# Side-chain changes in a minibinder against a DUF3240 domain-containing protein

Target, a DUF3240 domain-containing protein (possibly one domain of it): MAMHVVLIVEVEGLKSKEAFEKHLKKEGFMPILDEEFAYEGDTSTHLFSTRAFILEVTEKGLKKSGFNACKIMFQVGENPMEAYLYNLEKDIFEEVKL

Starting design, a 66-residue minibinder: NSDIDFTDEQLKRAAKVLHSLDPAAYELAMAQGRAAGITSKEDALRRWLRKNLEHQEDFADYLGVQ

Folding the sequences together gives this model.
Amino acid sequence: MAMHVVLIVEVEGLKSKEAFEKHLKKEGFMPILDEEFAYEGDTSTHLFSTRAFILEVTEKGLKKSGFNACKIMFQVGENPMEAYLYNLEKDIFEEVKL
Amino acid sequence: NSDIDFTDEQLKRAAKVLHSLDPAAYELAMAQGRAAGITSKEDALRRWLRKNLEHQEDFADYLGVQ
């Protein structure tokens, strides 16, 4: 059973939107029509793997482009929406309250 | 006994993901490793996963290993 993923990216200082979106598309995240920095895809694995994948793919895309700050929000299927802020010092996304 | 033998590279990815998704579990894994005299994040996580089979299965699925 597939779950639908919506990913919203709030980014500052992105040096190449093309490089970022190329990486996301490669990994199955397509831009939502008429929206900037909103992406969608489908997952066939369970929630934990999908959450991990979103964080890893987004980080890799950001680093392929270069960026100064990033906050993301995503929803996997019917699960609660989650938000993360990238911590440049720790080099990880950290959960923030919505 | 279904111990999974993760590589160091897999454990580096897993540690980063655990740190983001469950920071309390991450800090516990690292603290337990330090108490056992373990000096690497990868070895600390390997040890913790052997004790926490539910998370071991989660990471096996994420990393695509058996």
């Amino acid at each position: 059973m597939a779950m639908h993923v919506v990913l919203i990216v709030e980014v500052e200082g992105l040096k190449s939107k093309e490089a970022f979106e190329k990486h996301l598309k490669k990994e199955g995240f397509m831009p939502i029509l008429d929206e900037e920095f909103a992406y969608e895809g489908d997952t066939s694995t369970h929630l934990f793997s999908t959450r991990a994948f979103i964080l890893e793919v987004t980080e890799k895309g950001l680093k392929k482009s270069g960026f100064n700050a990033c906050k993301i929000m995503f929803q996997v299927g019917e699960n609660p929406m989650e938000a993360y802020l990238y911590n440049l010092e720790k080099d990880i996304f950290e959960e923030v309250k919505l | 006994n279904s111990d999974i033998d993760f590589t160091d590279e897999q454990l580096k990815r897993a540690a980063k993901v655990l740190h983001s998704l469950d920071p309390a579990a991450y800090e516990l894994a690292m603290a337990q490793g330090r108490a056992a005299g373990i000096t690497s994040k990868e070895d600390a996580l390997r040890r913790w996963l052997r004790k926490n089979l539910e998370h071991q299965e989660d990471f096996a699925d994420y990393l695509g290993v058996q």

The site centers on a target helix that presents nonpolar Phe48, Ala52 and Leu55, followed by acidic Glu56 and Glu59. It is flanked by a loop carrying Thr45 and His46 and by strand residues including Tyr84, Asp91, Ile92 and Phe93. The binder meets this surface with helices 1 and 4.

All structures and binding changes described here are computed predictions, not experimental observations. Each variant is made from, and compared with, the working design, meaning the best design up to that point.

## 1. H19R

The binder's His19, in helix 1, rests against target Ile92. Changing it to arginine leaves predicted binding about the same, and the starting design is kept. Arg19 still touches Ile92 but brings its positive charge near target Lys90. The Ile92 contact apparently does not require a histidine ring.

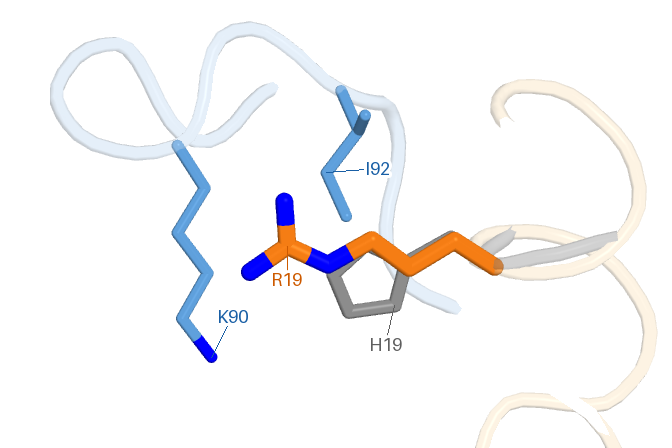
H19R beside target Lys90 and Ile92, with the old side chain in gray, the new one in orange and target residues in blue. Here and below, any dashes link polar atoms that lie close in one sampled model; only those that persist from model to model count as bonds in the text.

## 2. D61T

Asp61, in binder helix 4, hydrogen-bonds to target Thr45, His46 and Ser49 and leans on His46. The threonine variant is about as likely to bind, by the model, and is not adopted. Thr61 stays against His46 without those hydrogen bonds, while binder Tyr62 loses its backbone bond to Ser49 and gains contact with target Phe53. These polar bonds may add little because water competes for the same groups.

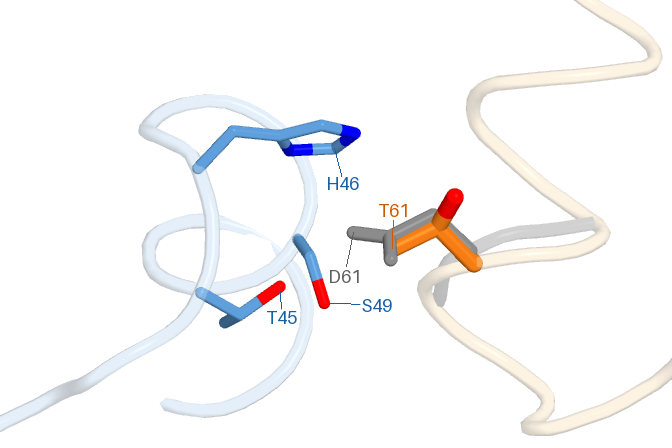
D61T with target Thr45, His46 and Ser49.

## 3. K16Y

In binder helix 1, Lys16 forms salt bridges with target Glu59 and Asp91 and hydrogen-bonds to the Asp91 backbone, close to the like charge of target Lys63. Tyrosine here makes a much poorer predicted binder. Tyr16 lies against target Leu55, Glu56, Glu59 and Ile92, but the salt bridges and backbone bond are gone, and binder Asp61 loses contacts too. Added packing probably cannot replace a positive charge between the acidic side chains.

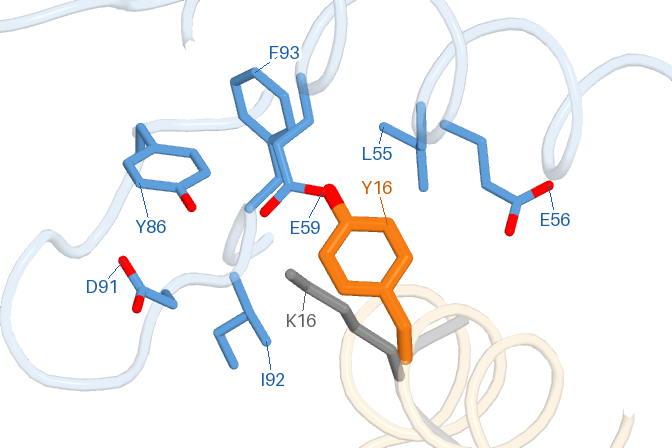
K16Y among target residues including Leu55, Glu56, Glu59, Asp91 and Ile92.

## 4. D58L

Asp58, in binder helix 4, sits against the ring of target Phe48. With leucine in its place, the variant is a better predicted binder and becomes the working design. Leu58 touches the same ring, and a nonpolar side chain likely suits it better than a carboxylate, which is costly to shield from water. Elsewhere, binder Val17 and Tyr62 gain packing against target Glu56, and Tyr62 meets target Phe53 while losing its backbone bond to Ser49.

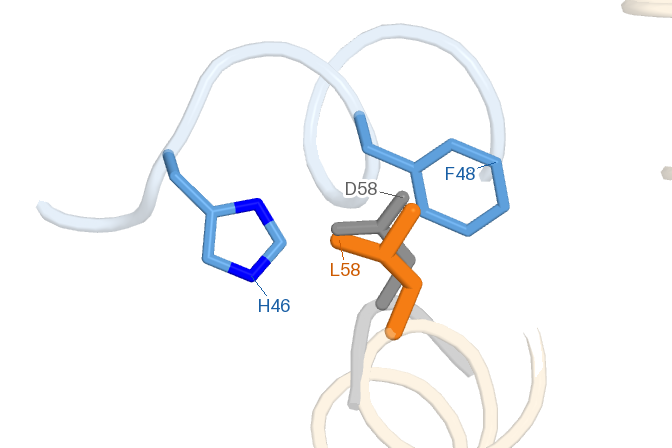
D58L next to target His46 and Phe48.

## 5. L58V

This mutation shortens binder Leu58, which contacts target Phe48, to valine. It is expected to hurt binding, so leucine stays. Val58 still reaches Phe48, but binder Val17 and Tyr62 no longer pack against target Glu56. Valine branches at its beta carbon, next to the backbone, and may both cover the ring less well and favor the helix less.

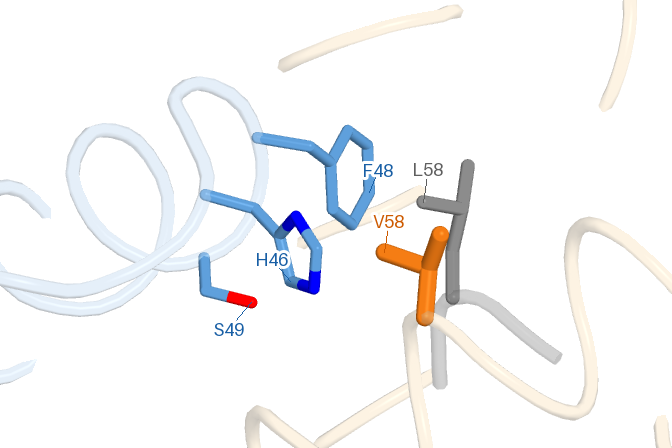
L58V with target His46, Phe48 and Ser49.

## 6. F59S

The neighboring binder residue, Phe59, also lies against target Phe48. Replacing it with serine leaves the design far less likely to bind, by the model. No reliable bound arrangement emerges, so new contacts cannot be assigned. A small polar side chain presumably removes nonpolar surface that helps seat helix 4.

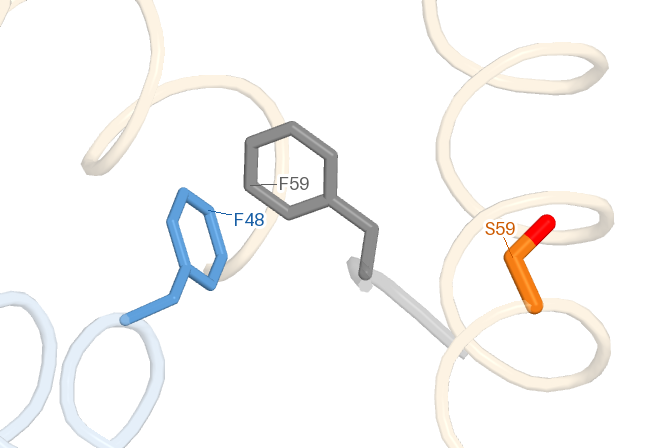
F59S laid onto the working design's pose, near target Phe48.

## 7. K16R

In the working design, binder Lys16 touches target Ile92 as well as pairing with Glu59 and Asp91. Arginine preserves the charge, and the result is a poorer predicted binder. Arg16 keeps the salt bridges and the bond to the Asp91 backbone and remains near target Lys63, but it loses the Ile92 contact. Shape seems to matter alongside charge, with the slimmer lysine fitting better.

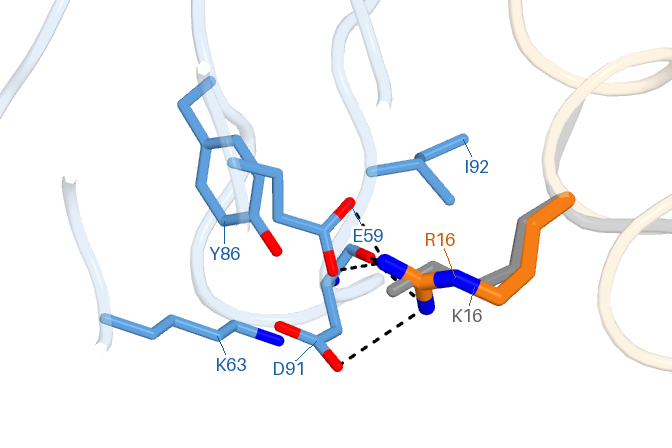
K16R with target Glu59, Lys63, Tyr86, Asp91 and Ile92.

## 8. L21S

Leu21, in binder helix 1, nestles among target Phe48, Arg51, Ala52, Leu55 and Tyr84. Mutation to serine is expected to hurt binding greatly. Ser21 only grazes Arg51 and Tyr84 and leaves the others untouched. The likely cost is a largely nonpolar pocket left unfilled.

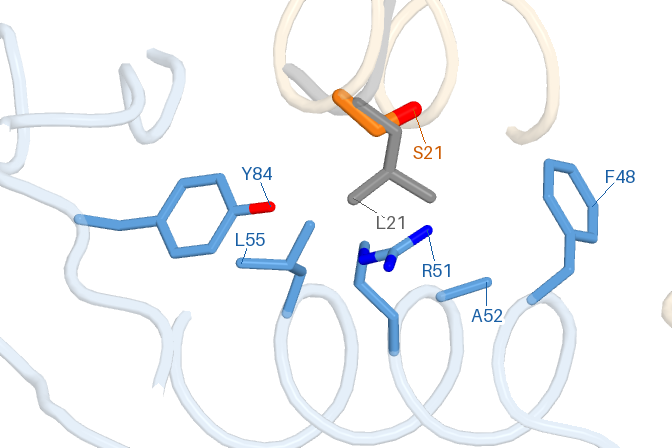
L21S amid target Phe48, Arg51, Ala52, Leu55 and Tyr84.

## 9. L21Q

Glutamine now replaces binder Leu21 in the same pocket, between target Phe48, Leu55 and their neighbors. This variant is a far poorer predicted binder. Gln21 touches target Phe48 and Arg51 and hydrogen-bonds to Arg51 and the Phe48 backbone, but misses Ala52, Leu55 and Tyr84. Comparable size and new hydrogen bonds apparently do not make up for lost hydrophobic packing.

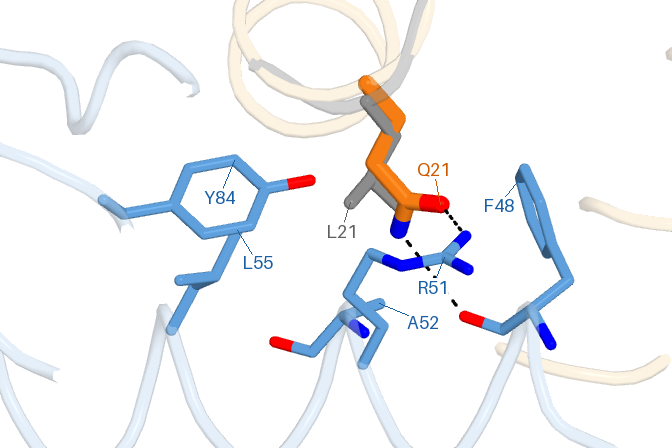
L21Q with target Phe48, Arg51, Ala52, Leu55 and Tyr84.

## 10. L21I

Binder Leu21, which spans the pocket from target Phe48 to Tyr84, is exchanged for its isomer isoleucine. Predicted binding is essentially unchanged, and the working design keeps leucine. Ile21 holds target Phe48, Arg51, Ala52 and Leu55, though not Tyr84. This suggests that nonpolar bulk against the target helix matters more than reaching Tyr84.

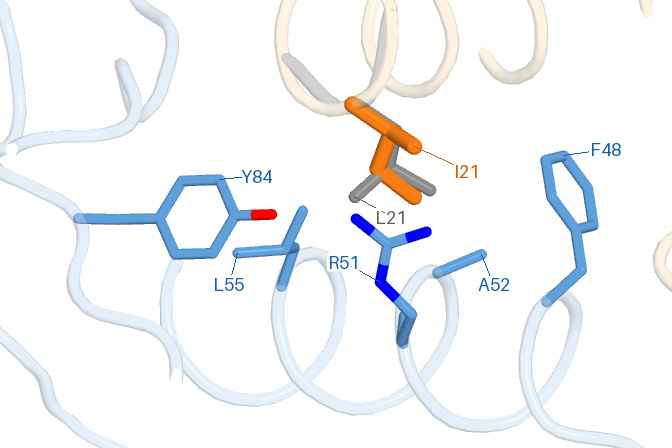
L21I surrounded by target Phe48, Arg51, Ala52, Leu55 and Tyr84.

## 11. F59L

Binder Phe59, an aromatic partner of target Phe48, becomes leucine. By the model, the variant is more likely to bind, and it takes over as the working design, carrying both D58L and F59L.

Leu59 remains against Phe48. Binder Tyr62 regains its backbone bond to target Ser49 and leaves Phe53, while binder Lys16 and Val17 lose their packing with target Ile92 and Glu56, respectively. These shifts do not clearly explain the gain, although leucine may fit beside Phe48 more easily than a rigid ring does.

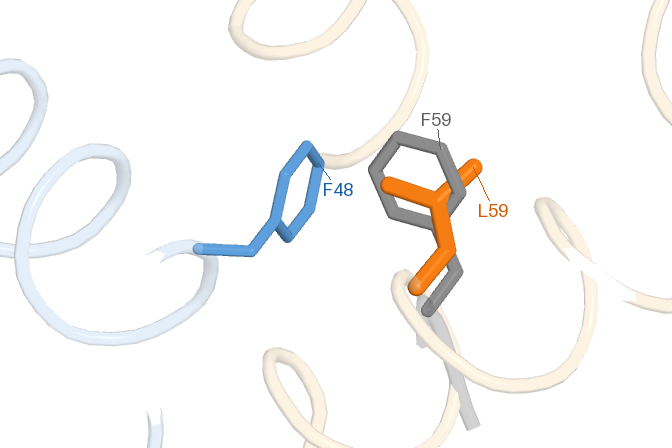
F59L beside target Phe48.

## 12. D8Q

Asp8 lies in binder helix 1 and has no lasting contact with the target. Glutamine here is expected neither to help nor to hurt, and is not carried forward. Gln8 also stays clear of the target, which probably explains why removing the charge matters so little.

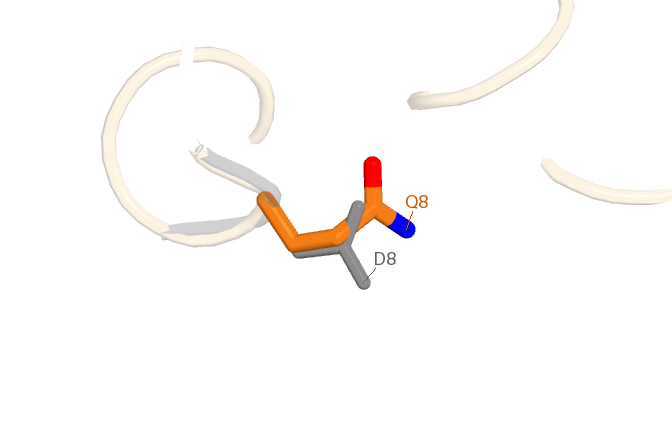
D8Q, with no target residue near enough to be drawn.

## 13. L58I

Isoleucine replaces binder Leu58 at its contact with target Phe48. The variant is less likely to bind, by the model, and is set aside. Ile58 still touches Phe48, so the contacts alone give no explanation. Isoleucine shares valine's beta branch, and the two results together suggest that this helical position prefers leucine's shape.

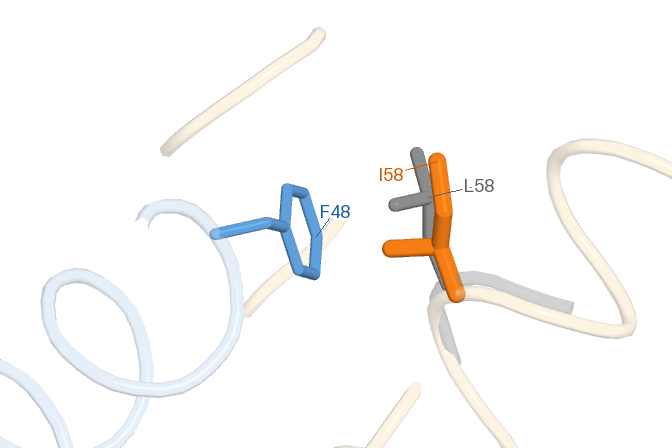
L58I beside target Phe48.

## 14. S20K

Ser20, in binder helix 1, hydrogen-bonds to the backbone of target Phe93. A lysine at this position is expected to hurt binding severely. The model cannot place the variant on the target with confidence. Serine's short reach implies a close approach to the target strand, where lysine would plausibly lose the bond and crowd the interface.

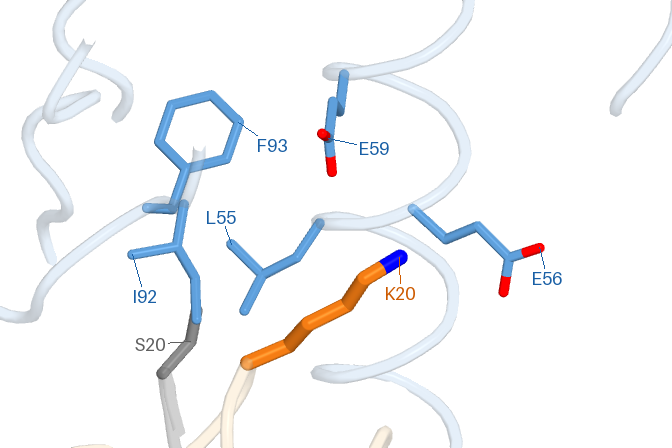
S20K with target Leu55, Glu56, Glu59, Ile92 and Phe93.

## 15. Y62I

Tyr62, in binder helix 4, lies over target Ser49 and Ala52, hydrogen-bonds to Glu56, and bonds through its own backbone to Ser49. Isoleucine gives a much poorer predicted binder. Ile62 touches target Phe48, Ser49 and Ala52 but forms no hydrogen bonds to them or to Glu56. Binder Leu59 also comes off Phe48, and binder Asp61 loses its bond to target Thr45. Tyrosine's length and hydroxyl may help position the whole helix.

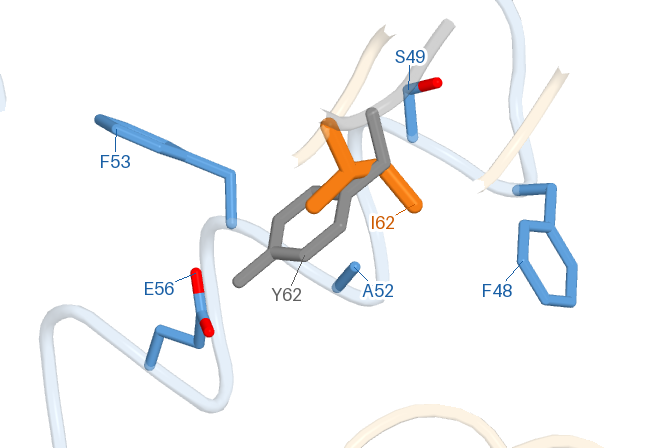
Y62I with target Phe48, Ser49, Ala52, Phe53 and Glu56.

## 16. L21V

Valine, one carbon smaller, takes the place of binder Leu21 against target Phe48, Arg51, Ala52, Leu55 and Tyr84. The model rates this variant far less likely to bind. Val21 reaches only Phe48 and Arg51. Since isoleucine is tolerated, beta branching is unlikely to be the cause. Valine, like serine and glutamine, misses Ala52 and Leu55, which points to that side of the pocket as important.

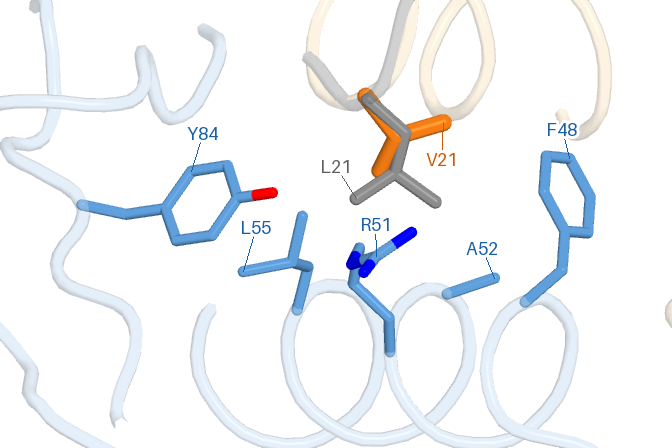
L21V among target Phe48, Arg51, Ala52, Leu55 and Tyr84.

## 17. L59K

Binder Leu59, resting against target Phe48, is changed to lysine. The result is a far poorer predicted binder, with no dependable bound structure to inspect. Lysine has a long aliphatic stem, but its charged tip is probably costly to bury here. Together with the serine variant, this suggests that position 59 needs a substantial nonpolar side chain.

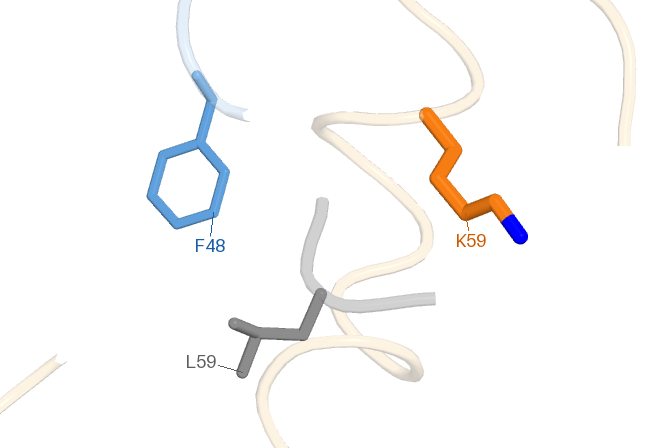
L59K laid onto the working design's pose, near target Phe48.

## 18. D5E

Asp5 sits in a binder loop and makes no persistent target contact. Lengthening it to glutamate yields about as good a predicted binder, and the working design stands. Glu5 keeps the charge and likewise finds no steady partner on the target, so the interface is presumably unaffected.

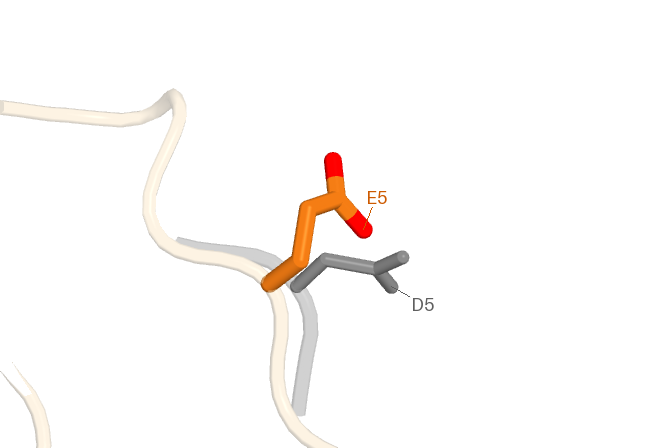
D5E, with no target residue close enough to show.

## 19. Y62P

Proline replaces binder Tyr62, which covers target Ser49 and Ala52 and hydrogen-bonds to Ser49 and Glu56. The mutation is expected to hurt binding badly and is not kept. The model finds no trustworthy placement for this variant. Proline lacks tyrosine's ring, hydroxyl and backbone amide hydrogen, so it likely both removes contacts and distorts helix 4.

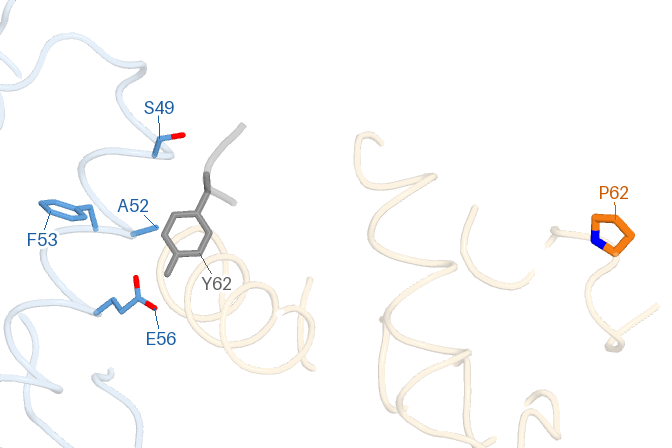
Y62P laid onto the working design's pose, with target Ser49, Ala52, Phe53 and Glu56.

## The best design and what the target favors

The best design is variant 11, which carries D58L and F59L. It is a far better predicted binder than the starting design, and its interface is modelled with confidence.

Final sequence: NSDIDFTDEQLKRAAKVLHSLDPAAYELAMAQGRAAGITSKEDALRRWLRKNLEHQELLADYLGVQ

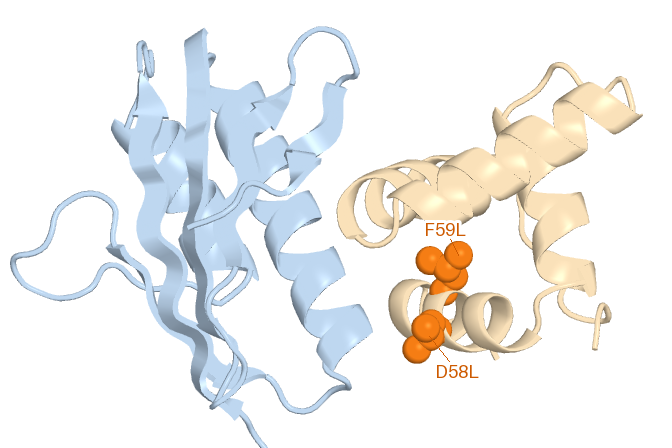
The whole final complex, with the target in pale blue, the binder in pale orange and the side chains changed by D58L and F59L as orange spheres.

The predictions favor well-fitted nonpolar side chains around target Phe48. Leucine does best among the residues tried at binder positions 58 and 59. Position 21 needs a hydrophobic side chain long enough to reach target Ala52 and Leu55, and either leucine or isoleucine serves.

Around that core, the model favors binder Lys16 pairing with target Glu59 and Asp91, a small Ser20 bonding to the backbone of target Phe93, and Tyr62 stretching from target Ser49 to Glu56. Binder positions 19 and 61 tolerate the single substitution tried at each, as do positions 5 and 8 outside the interface.

By the same predictions, the binder should avoid small or polar residues at 21, aspartate or beta-branched residues at 58, serine or lysine at 59, lysine at 20, and isoleucine or proline at 62. At 16, tyrosine is strongly disfavored and even arginine falls short, so a side chain appears to need a matching shape as well as matching chemistry.